The target is a HEPN AbiU2-like domain-containing protein from Cohnella faecalis.

Target sequence: MQAGLCGLFGDNQRECLKEFREGGMNKVTKETSQLTQYVILMQVEVIQLLEDFAVWLGFKDDKFKKVSEQTIPTISKAIRQSLLTNILISTCKLYEYPGRNTANVSLRRFLDYFKQNFDKIVQSPVHKNLTIADIEDDLEKIDELNKAITSTFNLRNKILGHIDINYIGDAGKHLADSVRSRDSLLKLINTAAVIIQKHMKPLMCGDLIYPATVASEIKVLKKSLKDYM

Starting nanobody, numbered sequentially along the chain: QVQLVESGGGLAQAGGSLRLSCAASGRDADPLFMAWFRQPPGKEREFVAAGSRNLDTTYYADSVKGRFTISRDNAKNTVYLQMNSLKPEDTAVYYCAANNINVGEGEEFFLYWGQGTQVTVSS

Predicted structure:
């Protein structure tokens, strides 16, 4: 099957080996392995989401838009619309409630699994410092975002669900560009990153890595476009 | 739910130093990423410096590199901006900002903002 958890995460391998030698026969449980797979899958999704969101915010910035709409209006619009589509799909997957027909790994599915199997999972040295209160705090953060989650699901459905002559797309486009949509997405993405970072950190011994260059790249692009004008 | 309070602003002479503080409080008052912005008189707000919780990732605006240093005291949930070799161009309202994701320099990426503290550098 899979190698041990240490083999999946590189530098944590030494800590896992040390625990095996010092602790004797206590091995990674099925429940701990499944939880780690949830974290890995959500980490991959969140890293891409953070990048897409950073680029989308850069292209939505009014100062950038002023320049880009005079120089590369079609490209700028296409990028903003494509990124918003990806952002909505990924954010909705992370915040999807578990159901009988969904296979998506969401924050709620991950946290419910952790809570249900808490006693088995915290036997692992990697998770031993986490408490039920930590899990319940994460669930409460999600519950507090219910309005932002609902608004985001509705926006996804309006943008992605219609190839219908009765649907007039200008209303959906304006809603997608509104400050409220940006603020709702920022809250949801920020909260997902916090929750995943909390559970990723014991496994990977570091902070969630976010490409730090997007803001500087947007500045370079803006300057280049201004110079071309 | 994070509240940010800046302090340490005031008047300095050119070539002098000031140290700004920003204390975070409230629920989740251990932000993963904190930043300083400033708004010079009659100009738009601009990025100054930012750092991750452990300062393993830091960013500085070109205009302040080598003169300003960001540091953190995580036990107090406080970020500092040490401003050395001050110039009259550093005169601005300085704002603390925070987010729980590491997002770089763009002000639109920051969810939480302080009220600002005035720094004035005379020639």

All structures and outcomes here are predictions from models, and none has been checked by experiment.

What happens when the binder takes R27E in CDR1 and N100S in CDR3?

Predicted binding is reduced, so the starting design remains the baseline. Binder R27 forms salt bridges with target D137, E140 and E144, while binder N100 lies against target N190 and V194. The variant cannot be placed reliably on the target. A glutamate facing that acidic patch would probably be repelled, but this step does not separate the two mutations.

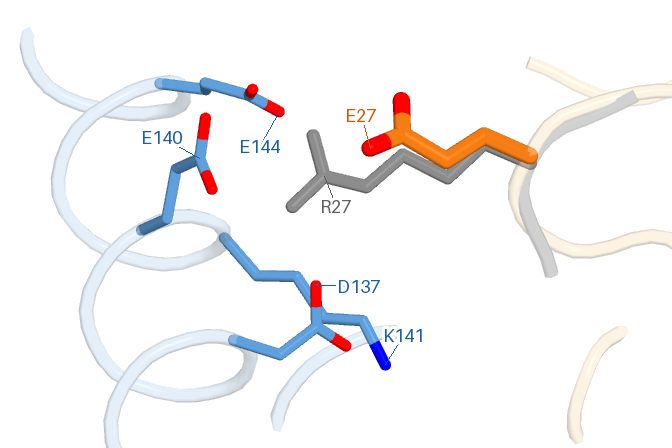
R27E laid onto the baseline pose near target D137, E140, K141 and E144, with the old side chain gray, the new one orange and target residues blue. Here and below, any dashes link polar atoms that lie close in one sampled model; only those that persist from model to model count as bonds in the text.

How does the binder fare with N100H and E105P, both in CDR3?

It is predicted to bind far better, and both mutations enter the baseline. H100 keeps the backbone hydrogen bond to target N190 and the contact with V194. P105 gives up a salt bridge with target K219 and only grazes A215. Elsewhere, binder R27 gains a hydrogen bond to the backbone of target D137, and binder R53 no longer sits near the like-charged target K201. Less repulsion may help, though the contacts do not fully explain so large a gain.

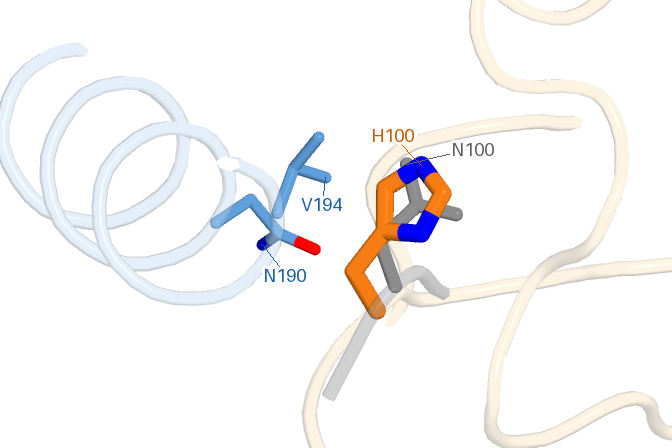
N100H beside target N190 and V194.

What does adding a hydroxyl to CDR3 through F110Y do?

The mutation is predicted to be very harmful and is dropped. F110 only brushes target L186, and Y110 has no lasting contact with the target. The binder shifts, bringing its E108 against target L57 and its F109 against A54, while its R27 loses contacts with target K141 and the D137 backbone. The hydroxyl may therefore act indirectly, by changing how the loop sits.

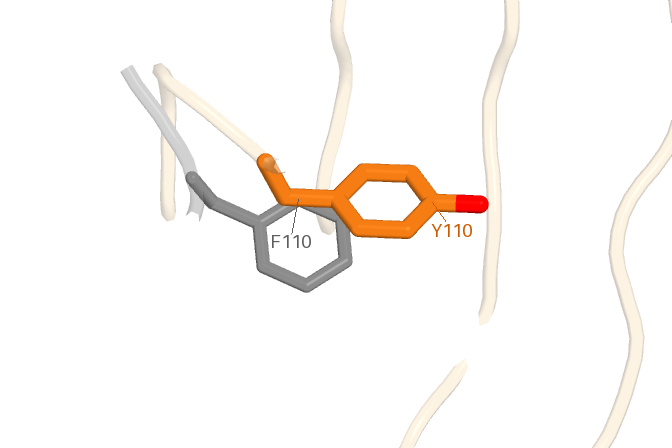
F110Y, with no target residue close enough to be drawn.

Do the neighboring CDR3 mutations E108D and F109V change anything?

Predicted binding is essentially unchanged, and the baseline stays. Binder E108 rests on target R182 near the like-charged D61, whereas D108 forms a salt bridge with R182. V109 touches target L57, as the phenylalanine does. The new salt bridge may be offset by losses elsewhere: binder L111 leaves target K187, and binder R27 loses its hydrogen bond to the D137 backbone.

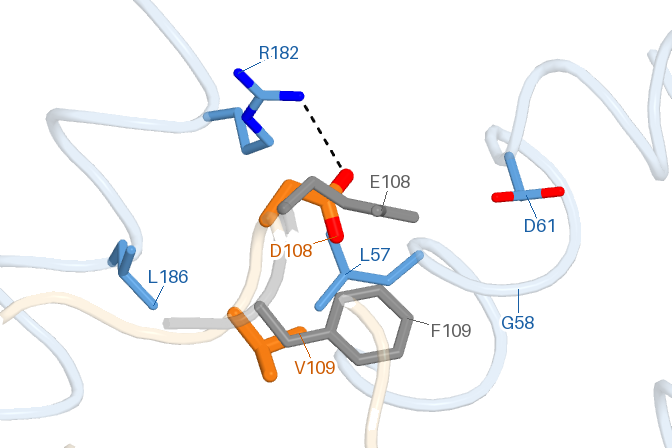
E108D and F109V with target L57, G58, D61, R182 and L186.

What follows from pairing L32K in CDR1 with F109L in CDR3?

This variant is predicted to bind worse and is set aside. L32 contacts target D207, but K32 finds no stable partner. Position 109 moves from target L57 to F53, A54 and Y210 as the pose shifts. Binder E44 gains a salt bridge with target K222, while binder R27 loses those with D137 and E140. Loosening the hold on the acidic patch may be the cost, though neither mutation can be blamed alone.

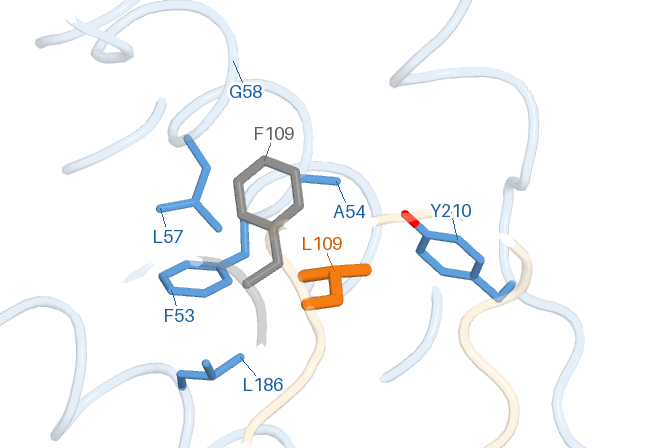
F109L among target F53, A54, L57, G58, L186 and Y210.

How does an aliphatic side chain, introduced by H100I, affect CDR3?

Predicted binding is greatly reduced, and the baseline keeps histidine. H100 touches target V194 and makes a backbone hydrogen bond to N190, whereas the isoleucine variant has no dependable pose. A branched, nonpolar residue may fit poorly beside the polar N190, but there are no new contacts to confirm this.

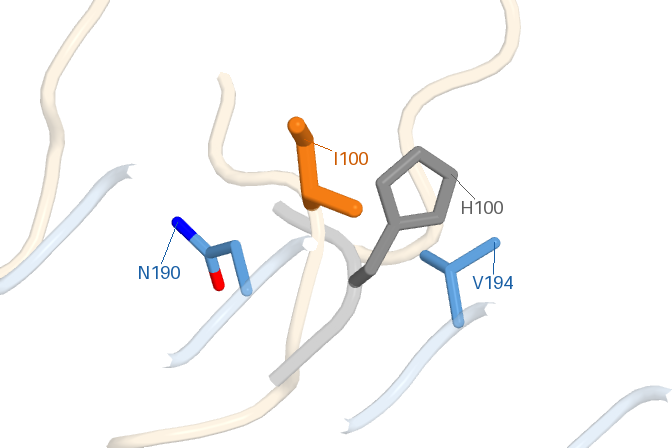
H100I next to target N190 and V194.

What is the effect of removing a CDR1 charge with D28N?

The binder is predicted to bind far worse, so D28 stays. The aspartate lies near the like-charged target D137, but it also forms a salt bridge with K141 and touches V194. With asparagine, the binder's placement becomes uncertain. Since the two side chains are similar in shape, the attraction to K141 probably outweighs the repulsion from D137.

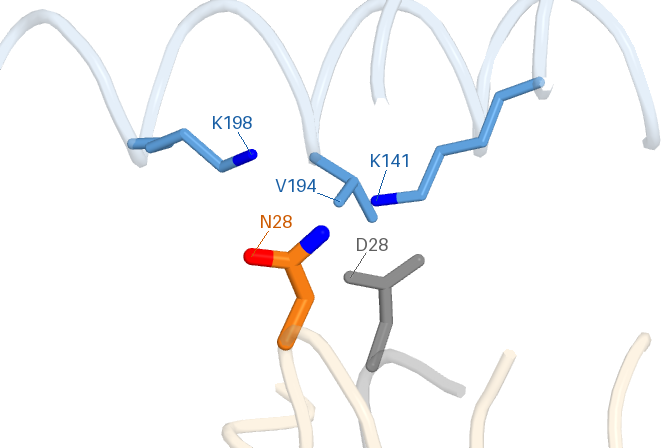
D28N with target K141, V194 and K198.

What if D28Q in CDR1 comes together with I101L in CDR3?

The pair is predicted to be very harmful and is not kept. In the baseline, binder I101 nestles among target L50, F53, I189 and N190, a largely hydrophobic site. The variant yields no trustworthy pose. Glutamine removes the charge that pairs with target K141, which could be enough given the D28N result, so the effect of leucine itself is unknown.

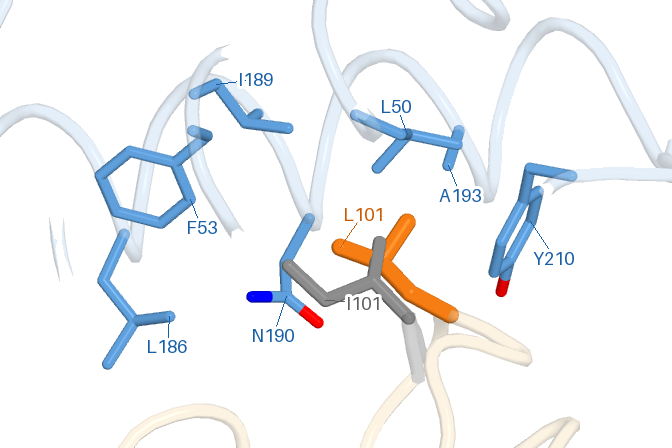
I101L among target L50, F53, L186, I189, N190, A193 and Y210.

How do R27K in CDR1 and L111F in CDR3 turn out?

Predicted binding is sharply reduced, leaving the baseline as it is. Binder R27 reaches target D137, E140 and E144, and binder L111 lies against target L186, K187 and N190. No reliable arrangement emerges for the variant. Lysine keeps the charge but may not span the patch as arginine's broad guanidinium group does, and phenylalanine may crowd the helix. Either or both could be responsible.

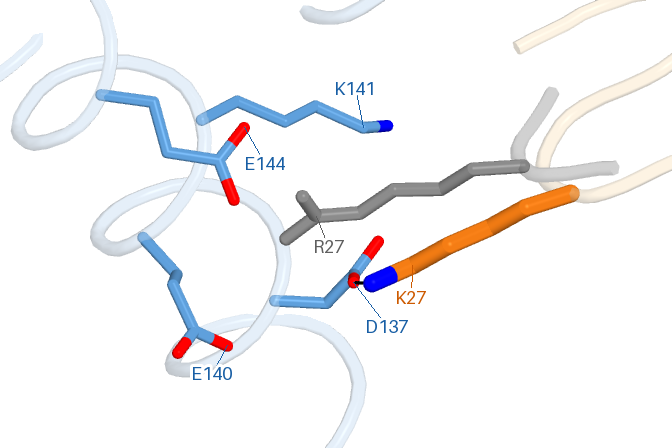
R27K facing target D137, E140, K141 and E144.

What comes of trimming a CDR3 side chain with F109A?

The mutation is predicted to be helpful and joins the baseline. F109 rests on target L57, while A109 only skims L57 and L186. Elsewhere, binder V103 gains contact with target F53, and the binder's framework residue D62 forms a salt bridge with target K219. Binder R27 loses its hydrogen bond to the D137 backbone, and binder D28 leaves V194. Removing the ring may let the rest of the binder settle more favorably.

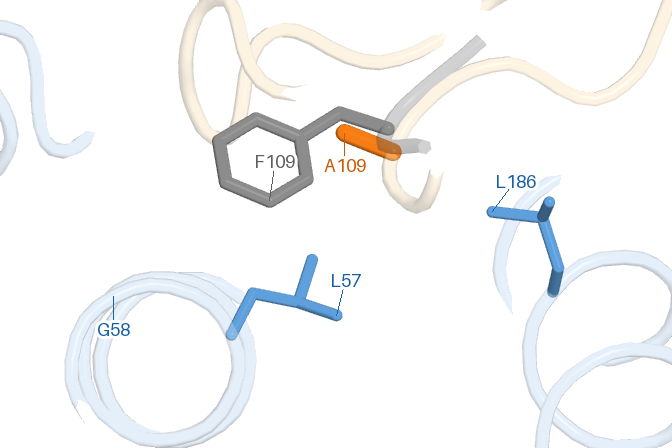
F109A near target L57, G58 and L186.

What happens when H100N and A109F restore two starting residues in CDR3?

The design is predicted to bind far worse, and neither reversal is kept. N100 retains the backbone hydrogen bond to target N190 and lies against N190 and V194, while F109 returns to target L57. The losses lie elsewhere: binder L32 leaves target Y210, binder E108 leaves R182, and binder N99 loses its hydrogen bond to N190. The previous step suggests that the phenylalanine accounts for some of the decline.

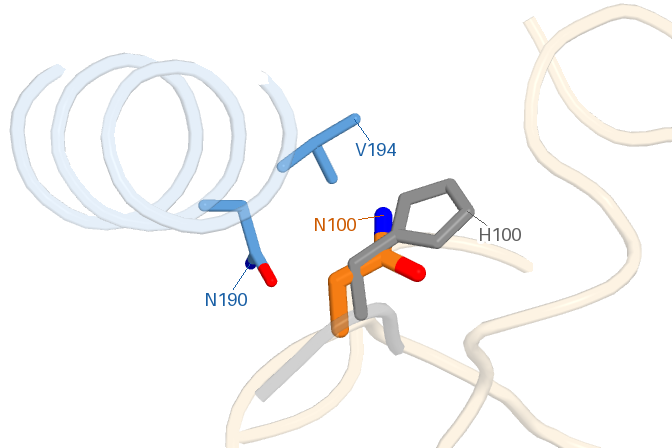
H100N with target N190 and V194.

How does the interface respond to a larger CDR3 residue, I101W?

Predicted binding is much reduced, so isoleucine stays. Tryptophan still contacts target L50, F53 and N190, and trades I189 for L186. Around it, binder N102 loses target Y210, binder V103 loses L50, and the salt bridge from binder D62 to K219 disappears. The indole ring seems too bulky for this site and may displace its neighbors.

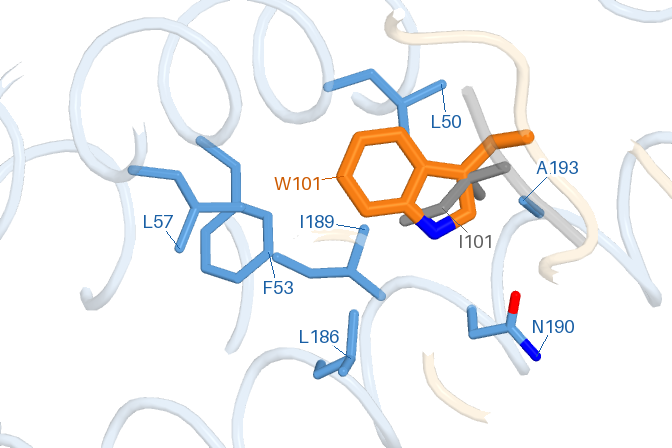
I101W among target L50, F53, L57, L186, I189, N190 and A193.

What does H100N do on its own?

It is predicted to be harmful, though less so than alongside A109F, and H100 is retained. Asparagine keeps the backbone hydrogen bond to target N190 and the contact with V194, and even adds a hydrogen bond to N190. This step isolates a preference for histidine, but the contacts do not explain it.

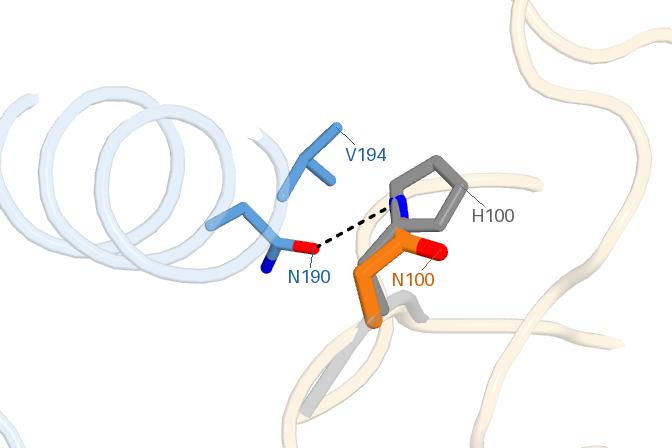
The single mutation H100N beside target N190 and V194.

What is the result of D28N in CDR1 combined with Y59K in CDR2?

Predicted binding is reduced, and the baseline holds. N28 makes a hydrogen bond with target K141 in place of the salt bridge. Binder Y59 hydrogen-bonds to the backbone of target A212, whereas K59 makes only glancing contact with A215. Both positions appear to exchange an interaction for a weaker one, and their shares cannot be separated here.

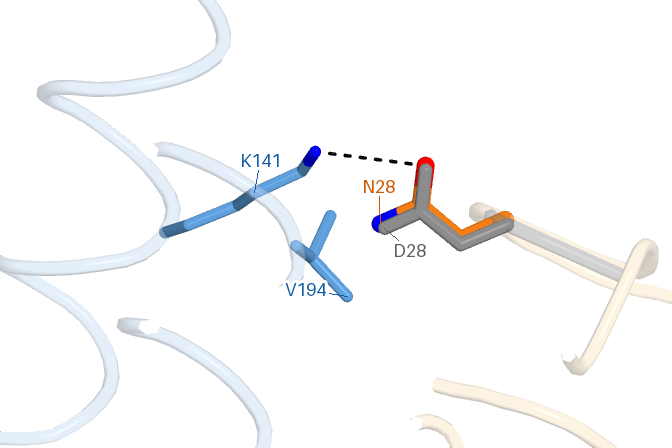
D28N near target K141 and V194.

How does a polar substitution in CDR3, L111Q, play out?

The variant is predicted to bind worse, so leucine remains. L111 lies against target L186, K187 and N190. Glutamine keeps contact with L186 and K187 and forms a hydrogen bond to N190. That bond probably does not repay the cost of taking an amide out of water and giving up leucine's hydrophobic surface.

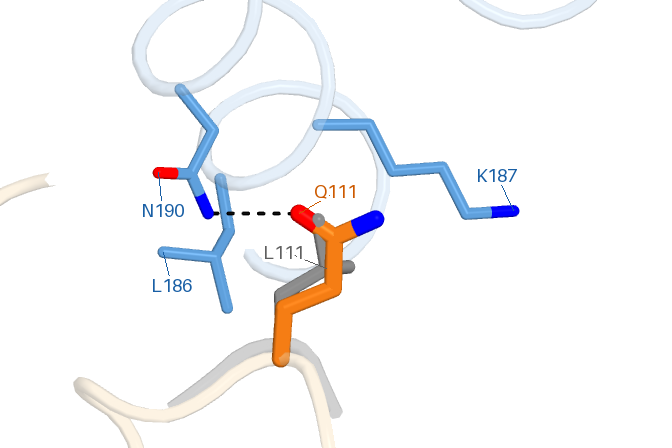
L111Q against target L186, K187 and N190.

What do N99I and G106N do together in CDR3?

Predicted binding is improved, and both are carried forward. I99 replaces a hydrogen bond to target N190 with packing against L186 and N190. N106 lightly touches target L57 and G58, where glycine has no consistent contact. Binder H100 also gains packing against N190, while binder I101 loses target F53. Covering L186 with a nonpolar side chain is a plausible benefit, but neither mutation is tested alone.

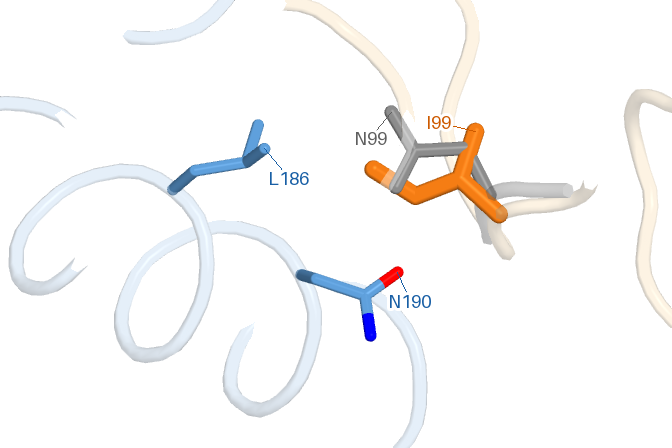
N99I beside target L186 and N190.

The best design overall carries N99I, N100H, E105P, G106N and F109A. It is predicted to bind far better than the starting nanobody, and its interface is modelled with confidence.

Final sequence: QVQLVESGGGLAQAGGSLRLSCAASGRDADPLFMAWFRQPPGKEREFVAAGSRNLDTTYYADSVKGRFTISRDNAKNTVYLQMNSLKPEDTAVYYCAAIHINVGPNEEAFLYWGQGTQVTVSS

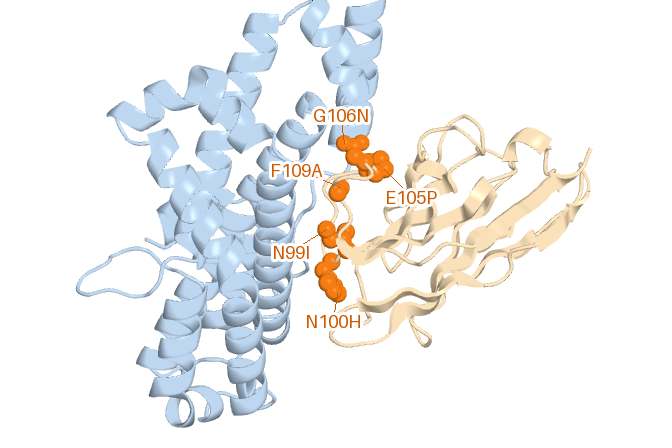
The final complex, with the target pale blue, the binder pale orange and the side chains that differ from the start as orange spheres.

Against this target, the predictions favor a charged CDR1 working with a largely nonpolar CDR3 contact surface. In CDR1, they favor arginine at 27 for target D137, E140 and E144, and aspartate at 28 for target K141. In CDR3, they favor histidine at 100 against target N190 and V194, with medium-sized aliphatic residues around it: I101 and V103 at the patch around target L50, and I99 and L111 along the helix bearing L186 and N190. Alanine is preferred to phenylalanine at binder position 109, and phenylalanine to tyrosine at 110. Support for binder R27, Y59, I99, P105 and N106 comes only from paired mutations, and that for V103 only from its contacts.

The predictions disfavor neutralizing binder position 28, replacing H100 with asparagine or isoleucine, placing tryptophan at 101 and putting glutamine at 111. They also give little reason to pursue an extra hydrogen bond or salt bridge for its own sake, since several variants gain one without any improvement in predicted binding.